Mutations in an antibody Fv directed at a glutaredoxin domain-containing protein

The target is a glutaredoxin domain-containing protein from Verrucomicrobiota, possibly one domain of it.

Target sequence: MKPQRARLFIKPGCPWCLEAVEGLRLRGVDYEVLDVVADPVAMLEMQQLTGQSLAPCLEIDGKVLADFGAHELDVWWVQNGFD

Starting Fv: VH: EVQLLESGGGLVQPGGSLRLSCAASGFTFSTHSMSWVRQAPGKGLEWVSAITSRGSFTYYADSVKGRFTISRDNSKNTLYLQMNSLRAEDTAVYYCVKEMSLSPNGQTYSKSSWGRGTTVTVSS VL: QSVLTQPPSVSEAPGQRVTIACSGSSSNIGANDVSWYQQLPGKAPTLLIYYNDRRPSGVSDRFSGSKSGTSASLAISGLQSEDEADYYCAAVDLGRKAIVFGGGTKVTVL

A model of the two together, with the target as the first chain:
Amino acid sequence: MKPQRARLFIKPGCPWCLEAVEGLRLRGVDYEVLDVVADPVAMLEMQQLTGQSLAPCLEIDGKVLADFGAHELDVWWVQNGFD
Amino acid sequence: EVQLLESGGGLVQPGGSLRLSCAASGFTFSTHSMSWVRQAPGKGLEWVSAITSRGSFTYYADSVKGRFTISRDNSKNTLYLQMNSLRAEDTAVYYCVKEMSLSPNGQTYSKSSWGRGTTVTVSS
Amino acid sequence: QSVLTQPPSVSEAPGQRVTIACSGSSSNIGANDVSWYQQLPGKAPTLLIYYNDRRPSGVSDRFSGSKSGTSASLAISGLQSEDEADYYCAAVDLGRKAIVFGGGTKVTVL
Repeated sequence: MKPQRARLFIKPGCPWCLEAVEGLRLRGVDYEVLDVVADPVAMLEMQQLTGQSLAPCLEIDGKVLADFGAHELDVWWVQNGFD
Repeated sequence: EVQLLESGGGLVQPGGSLRLSCAASGFTFSTHSMSWVRQAPGKGLEWVSAITSRGSFTYYADSVKGRFTISRDNSKNTLYLQMNSLRAEDTAVYYCVKEMSLSPNGQTYSKSSWGRGTTVTVSS
Repeated sequence: QSVLTQPPSVSEAPGQRVTIACSGSSSNIGANDVSWYQQLPGKAPTLLIYYNDRRPSGVSDRFSGSKSGTSASLAISGLQSEDEADYYCAAVDLGRKAIVFGGGTKVTVL
């Protein structure tokens, strides 16, 4: 089932964050990008959801993937039944 | 142009309550995190509270936990701070703060902006 | 007593460079990025630096920031009379789940 809204927490210039954006784009998912270094409240939220401060982190419909690369995204996508 | 217009300040006795409002315009309120920061007379800045753009999470300084409640109404573009059990040390100018945000496609930043503040005086 | 420590004041002659130190801990500056705010006399603060060394649009390149370990620094080069203000560092603090400020530094142009 294709997710309705995804939220991607990033830090600018992070290579894994660029990978994550590309991964969502290739899946055709609408997503919102939250920059956790420009917005300190977004950093607090990322830490609240994930228990840590490393990016990228992804939240879809209450399901959270923290500090991930492309392989972790692939596995997590299948595990949660996202088309 | 971004505008943040605080209101609801005033003189109140210790133990009293006030509700601050911040009317926001000139940007998409529902996509921005918001904060309250205060400054006591002649003193530095103290972060008070923050709320995520959806209102899903709220955060408070230890000095105000249990007494203050931040909230937002995205349909009215308004941020609130309910202040209960007020103390003399809560006397300050209270600033409404719009945090920076990326545009939905991740290409541009909105600027951080502060309102002009509203004054709260807690005195007998 | 602010969580982040700044000198209360610094002074320099016009055209010179001034630096402002900001000391924190592993739970704030050591783990998270530093922002700096400028507050002109009688005005609300404005964001000057975020992500340790980045300037929002409209901020002069005379302002620069850096971070090392649990400390950060703001530098103002080519000091001008309009730079007379209070300057505050800030960071997210993991342990407090809060944003924390320094005590502020008053810059005086001699």

The site centres on a target loop and helix, from Val37 to Leu49, and extends to neighbouring strands. It mixes nonpolar side chains (Pro40, Val41, Met43, Leu44) with acidic ones (Asp35, Asp39, Glu45). Numbering is sequential along each chain. All structures and binding effects described here come from prediction, not measurement. Each mutant is made from, and compared with, the baseline, meaning the best design so far.

1. Heavy E99D (CDR-H3) with light N32D (CDR-L1) gives a large predicted loss. In the baseline, heavy Glu99 lies against target Pro40 and Val41, near the like-charged Asp39, while light Asn32 hydrogen-bonds to target Gln47. The mutant cannot be placed reliably, so its contacts are unknown. Keeping one carboxylate and adding another may be costly at an acidic site, but neither mutation can be blamed individually.

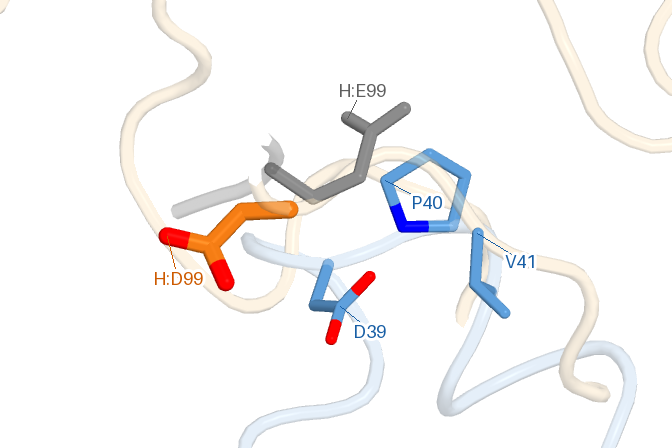
Heavy E99D near target Asp39, Pro40 and Val41, overlaid on the baseline pose, with the old side chain gray, the new one orange and target residues blue. In every panel, a dashed line is a polar contact in that particular model; the description keeps to bonds found in a majority of the models.

2. Heavy E99Y comes out ahead in the prediction. Tyrosine preserves the contacts with target Pro40 and Val41 and also rests against Asp39. The likely benefit is that a neutral ring removes the repulsion between carboxylates while covering nonpolar surface. This mutant becomes the baseline.

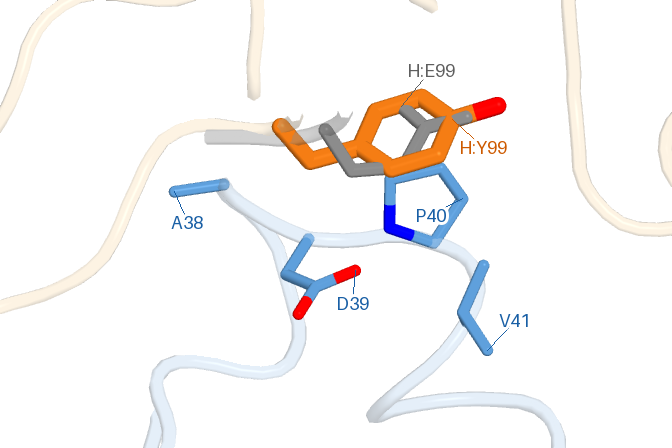
Heavy E99Y beside target Ala38, Asp39, Pro40 and Val41.

3. Heavy R54Y (CDR-H2) scores level with the baseline and is not retained. Arginine forms a salt bridge with target Glu59 but also lies against the positively charged Arg7. Tyrosine only grazes target Arg5 and Glu32, so losing an attraction and a repulsion together may cancel out.

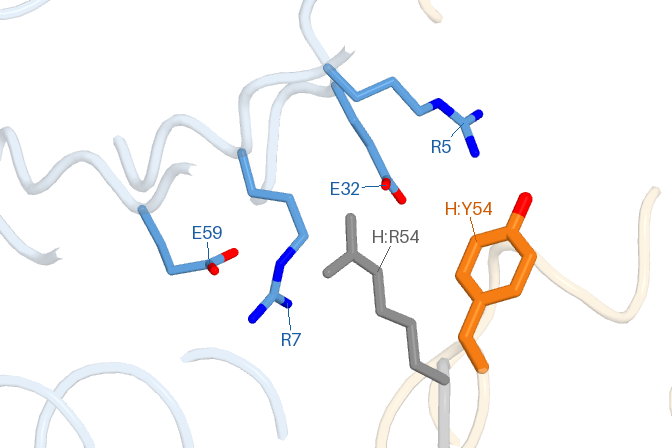
Heavy R54Y among target Arg5, Arg7, Glu32 and Glu59.

4. Light D33E (CDR-L1) makes no clear difference to the prediction. Aspartate just brushes target Val37, whereas the longer glutamate lies against it and forms a salt bridge with target Lys11. Light Tyr51 also gains a hydrogen bond to the target Pro12 backbone. These additions do not explain the flat result, and the baseline stands.

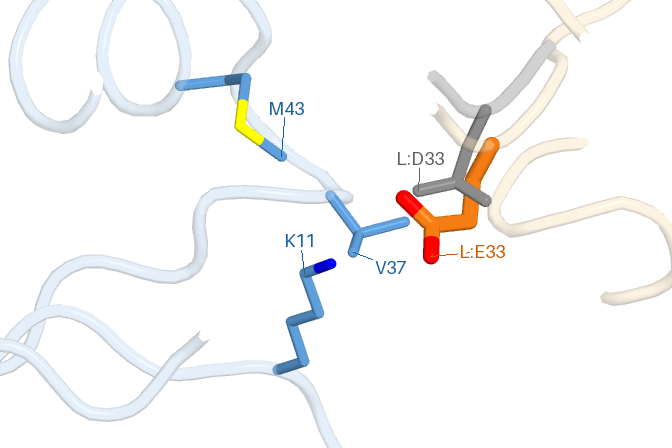
Light D33E with target Lys11, Val37 and Met43.

5. Light L94I (CDR-L3) ties with the baseline, which is kept. Leucine rests against target Gln47, while isoleucine, branched closer to the backbone, scarcely reaches it. This contact between a nonpolar and a polar side chain probably contributes little.

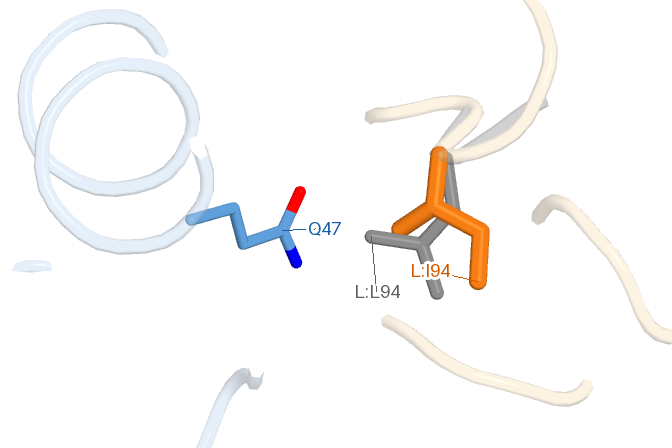
Light L94I next to target Gln47.

6. Heavy A50L (CDR-H2) with light V92W (CDR-L3) scores far below the baseline. Heavy Ala50 touches target Val41, and light Val92 fits against target Pro40, Met43 and Leu44. No dependable binding mode emerges for the mutant. Both replacements add bulk against the helix, so crowding is plausible, although either could be responsible.

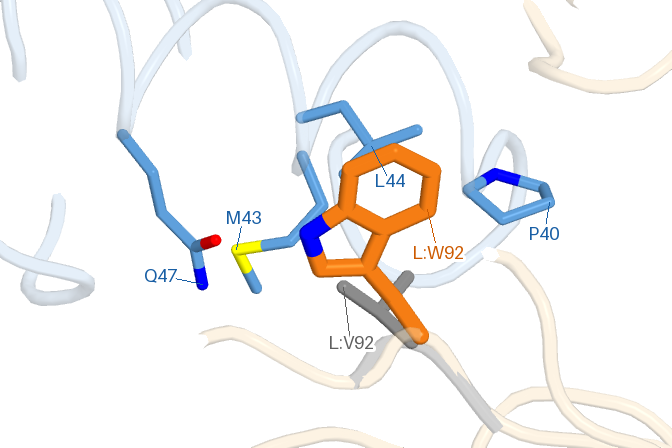
Light V92W, overlaid on the baseline pose, with target Pro40, Met43, Leu44 and Gln47.

7. Heavy T52L (CDR-H2) with light N32Y comes out far behind in the prediction. Leucine keeps threonine's contact with target Glu45. Tyrosine trades the hydrogen bond to target Gln47 for bonds to the Val36 and Val37 backbone, contacting both valines and Met43. However, heavy Ser33 loses its hydrogen bond to target Asp39, and heavy Phe57 leaves target Glu45 and Leu49. The added bulk of one or both mutations may unseat the heavy chain.

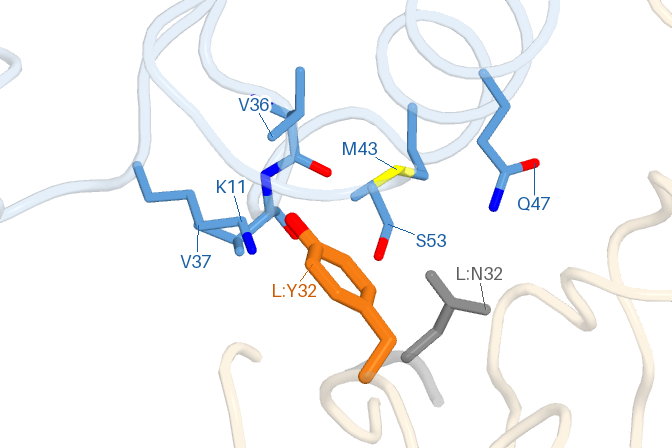
Light N32Y with target Lys11, Val36, Val37, Met43, Gln47 and Ser53.

8. Heavy Y59M (CDR-H2) with light D33I produces a predicted loss. Methionine still touches target Leu44 but lacks the hydroxyl that bonded to its backbone. Isoleucine makes fuller contact with target Val37 than aspartate does. Among other shifts, heavy Tyr99 leaves target Asp39. The missing hydrogen bond is a plausible cause, but it is not tested alone.

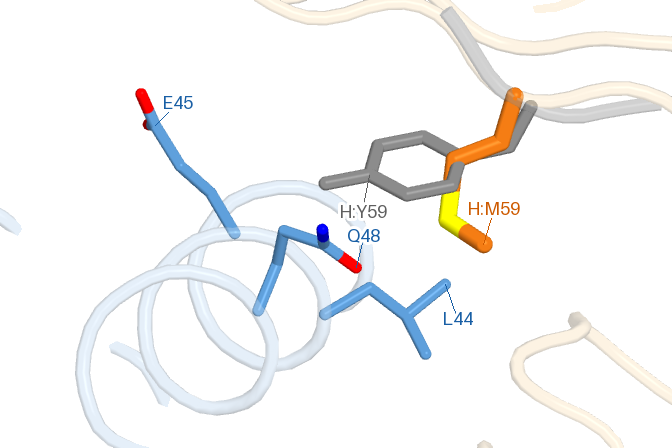
Heavy Y59M beside target Leu44, Glu45 and Gln48.

9. Heavy F57V (CDR-H2) with light V92N leaves the prediction about even and is not carried forward. Phenylalanine spans target Glu45, Gln48 and Leu49, while valine only skims the first two. Asparagine keeps target Leu44, gives up Met43 and hydrogen-bonds to the Pro40 backbone. Heavy Tyr59 switches its hydrogen bonding to target Gln48 and the Glu45 backbone. New polar contacts may offset the lost nonpolar ones.

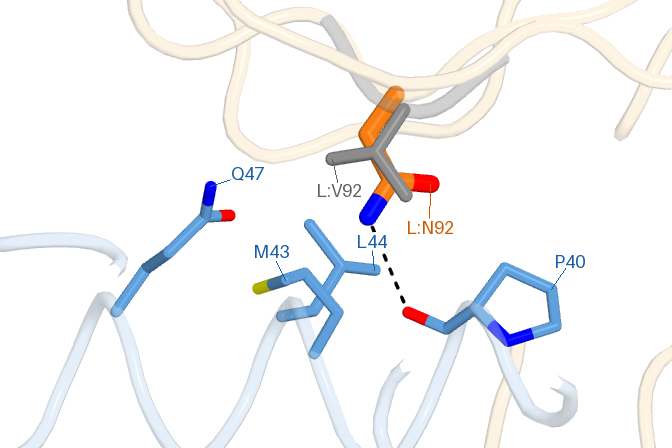
Light V92N with target Pro40, Met43, Leu44 and Gln47.

10. Heavy T52V scores on a par with the baseline, so threonine stays. The two side chains have nearly the same shape, and both touch target Glu45. The hydroxyl appears dispensable.

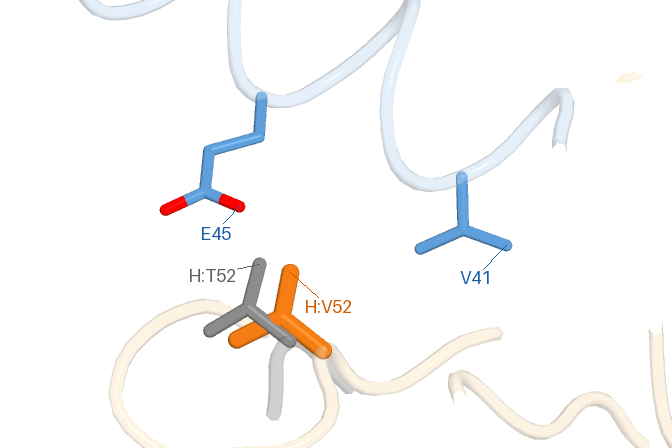
Heavy T52V near target Val41 and Glu45.

11. Light I99L (CDR-L3) brings neither a predicted gain nor a loss, and is set aside. Both isomers contact target Pro40, suggesting that either branching pattern suits this nonpolar ring.

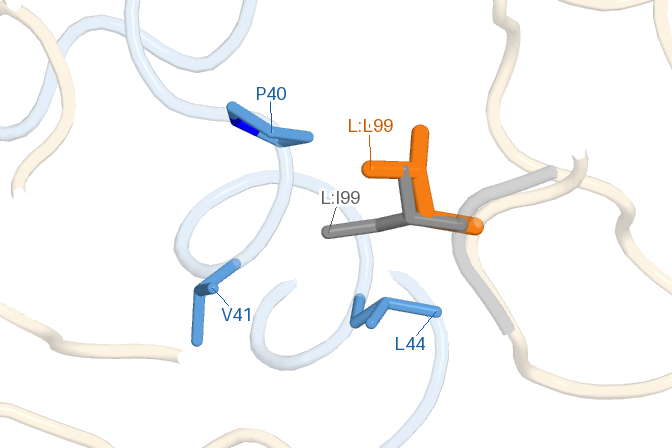
Light I99L with target Pro40, Val41 and Leu44.

12. Heavy Y99W with heavy G106L, both in CDR-H3, yields a predicted gain and becomes the baseline. Tryptophan keeps target Asp39 and Pro40 but loses Val41. Glycine had no consistent contact, whereas leucine reaches target Val21 and Val33. In addition, heavy Pro104 now lies against target Tyr31 and hydrogen-bonds to it through its backbone, and heavy Thr31 meets target Glu32. The wider interface may account for the gain, though the two mutations' shares are unresolved.

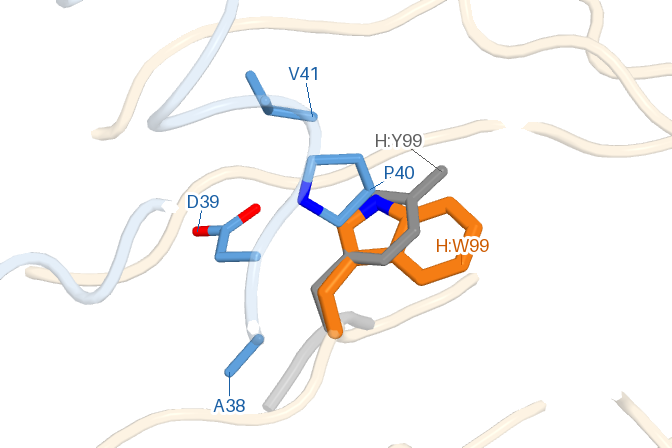
Heavy Y99W beside target Ala38, Asp39, Pro40 and Val41.

13. Heavy L106E scores below the baseline. Glutamate holds no lasting contact where leucine met target Val21 and Val33. Heavy Leu102 also leaves target Ile10, and heavy Pro104 loses both interactions with target Tyr31. This single mutation suggests that leucine anchors the loop on a nonpolar patch unsuited to a carboxylate.

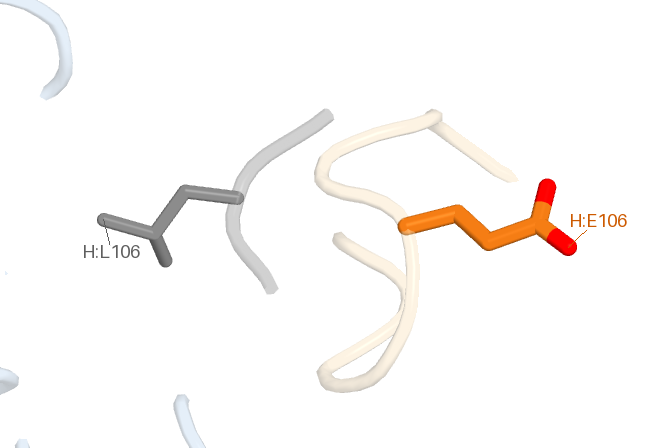
Heavy L106E, with the baseline overlaid on the mutant pose and no target residue near enough to draw.

14. Heavy P104F (CDR-H3) with light I99W results in a large predicted loss. Phenylalanine still touches target Tyr31, but without proline's backbone hydrogen bond. Tryptophan, like isoleucine, contacts target Pro40. Heavy Thr31, heavy Leu102 and light Tyr51 lose target Glu32, Val33 and Pro12, respectively. Removing proline may loosen the loop, or tryptophan may crowd the helix; this mutant cannot distinguish the two.

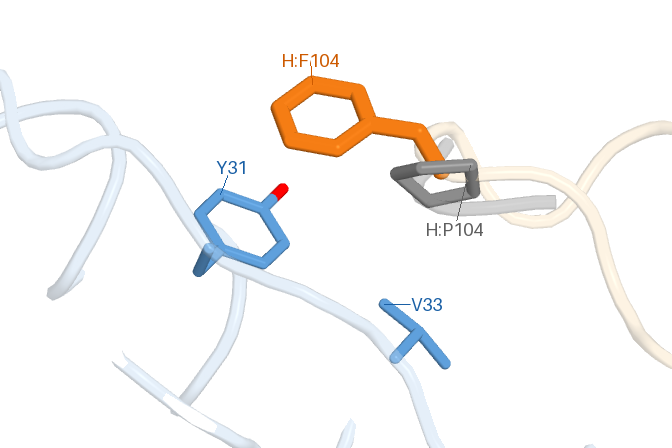
Heavy P104F with target Tyr31 and Val33.

15. Heavy R54K comes out level in the prediction, and arginine is kept. Lysine replaces the salt bridge to target Glu59 with one to Glu32 and avoids target Arg5 and Arg7. Relieving that repulsion brings no evident benefit, which, together with mutant 3, suggests a tolerant position.

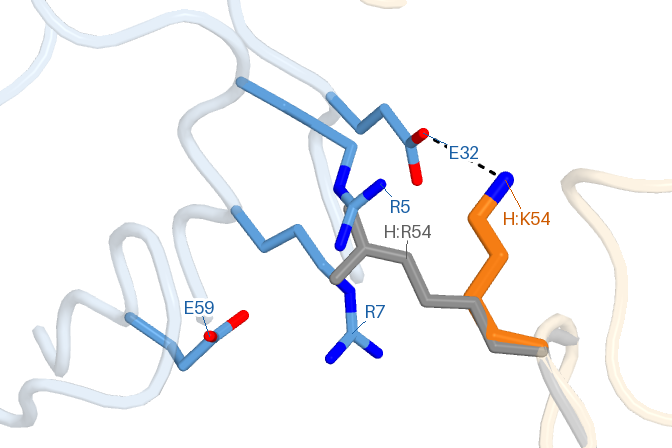
Heavy R54K among target Arg5, Arg7, Glu32 and Glu59.

16. Light Y51R (CDR-L2) scores about the same as the baseline and is not adopted. Arginine touches target Pro12 and Val37 just as tyrosine does, perhaps because its aliphatic stem substitutes for the ring.

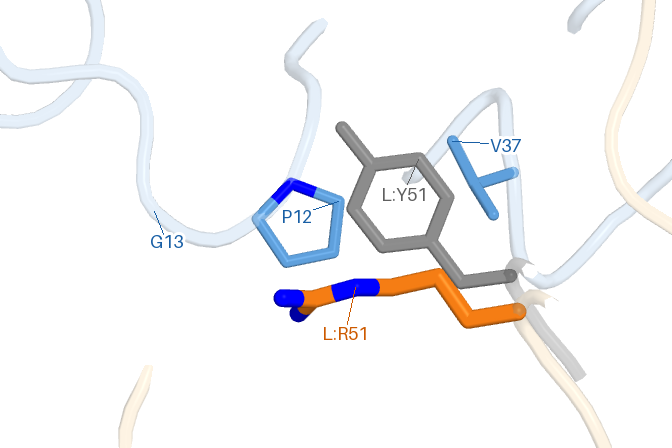
Light Y51R with target Pro12, Gly13 and Val37.

The best design overall is mutant 12, which comes out far ahead of the starting Fv in the prediction. Its net mutations are heavy E99W and G106L, and its interface is modelled with confidence.

Final Fv: VH: EVQLLESGGGLVQPGGSLRLSCAASGFTFSTHSMSWVRQAPGKGLEWVSAITSRGSFTYYADSVKGRFTISRDNSKNTLYLQMNSLRAEDTAVYYCVKWMSLSPNLQTYSKSSWGRGTTVTVSS VL: QSVLTQPPSVSEAPGQRVTIACSGSSSNIGANDVSWYQQLPGKAPTLLIYYNDRRPSGVSDRFSGSKSGTSASLAISGLQSEDEADYYCAAVDLGRKAIVFGGGTKVTVL

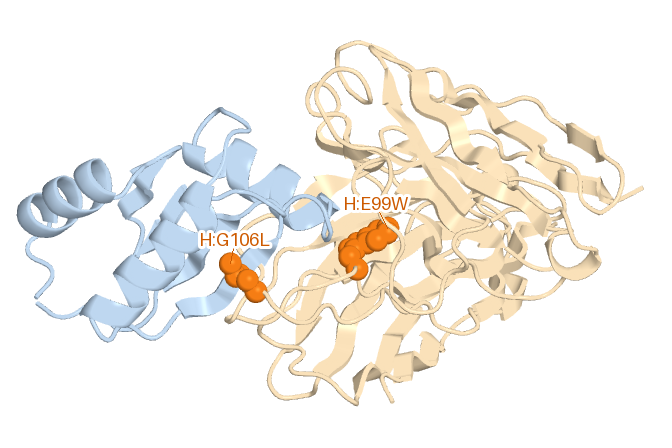
The final complex, with the target pale blue, the Fv pale orange and side chains that differ from the start as orange spheres.

Against this target, the predictions favor a neutral aromatic residue at heavy 99, beside target Asp39 and Pro40, and a nonpolar residue such as leucine at heavy 106, against target Val21 and Val33. Acidic side chains fare worse at both. The favored interface also retains hydrogen bonds from heavy Ser33 to target Asp39, heavy Tyr109 to target Asp35, heavy Tyr59 to the target Leu44 backbone, and the heavy Pro104 backbone to target Tyr31, although none is tested in isolation.

Around the target helix, the predictions favor keeping heavy 50 and 52 and light 32, 92 and 99 small to medium in size. Every pair that places a much bulkier residue at one of these positions scores far lower, though individual blame remains uncertain. Heavy 54 and light 33, 51 and 94 accept the single substitutions tried without predicted gain, and an extra salt bridge is not by itself enough to improve the prediction.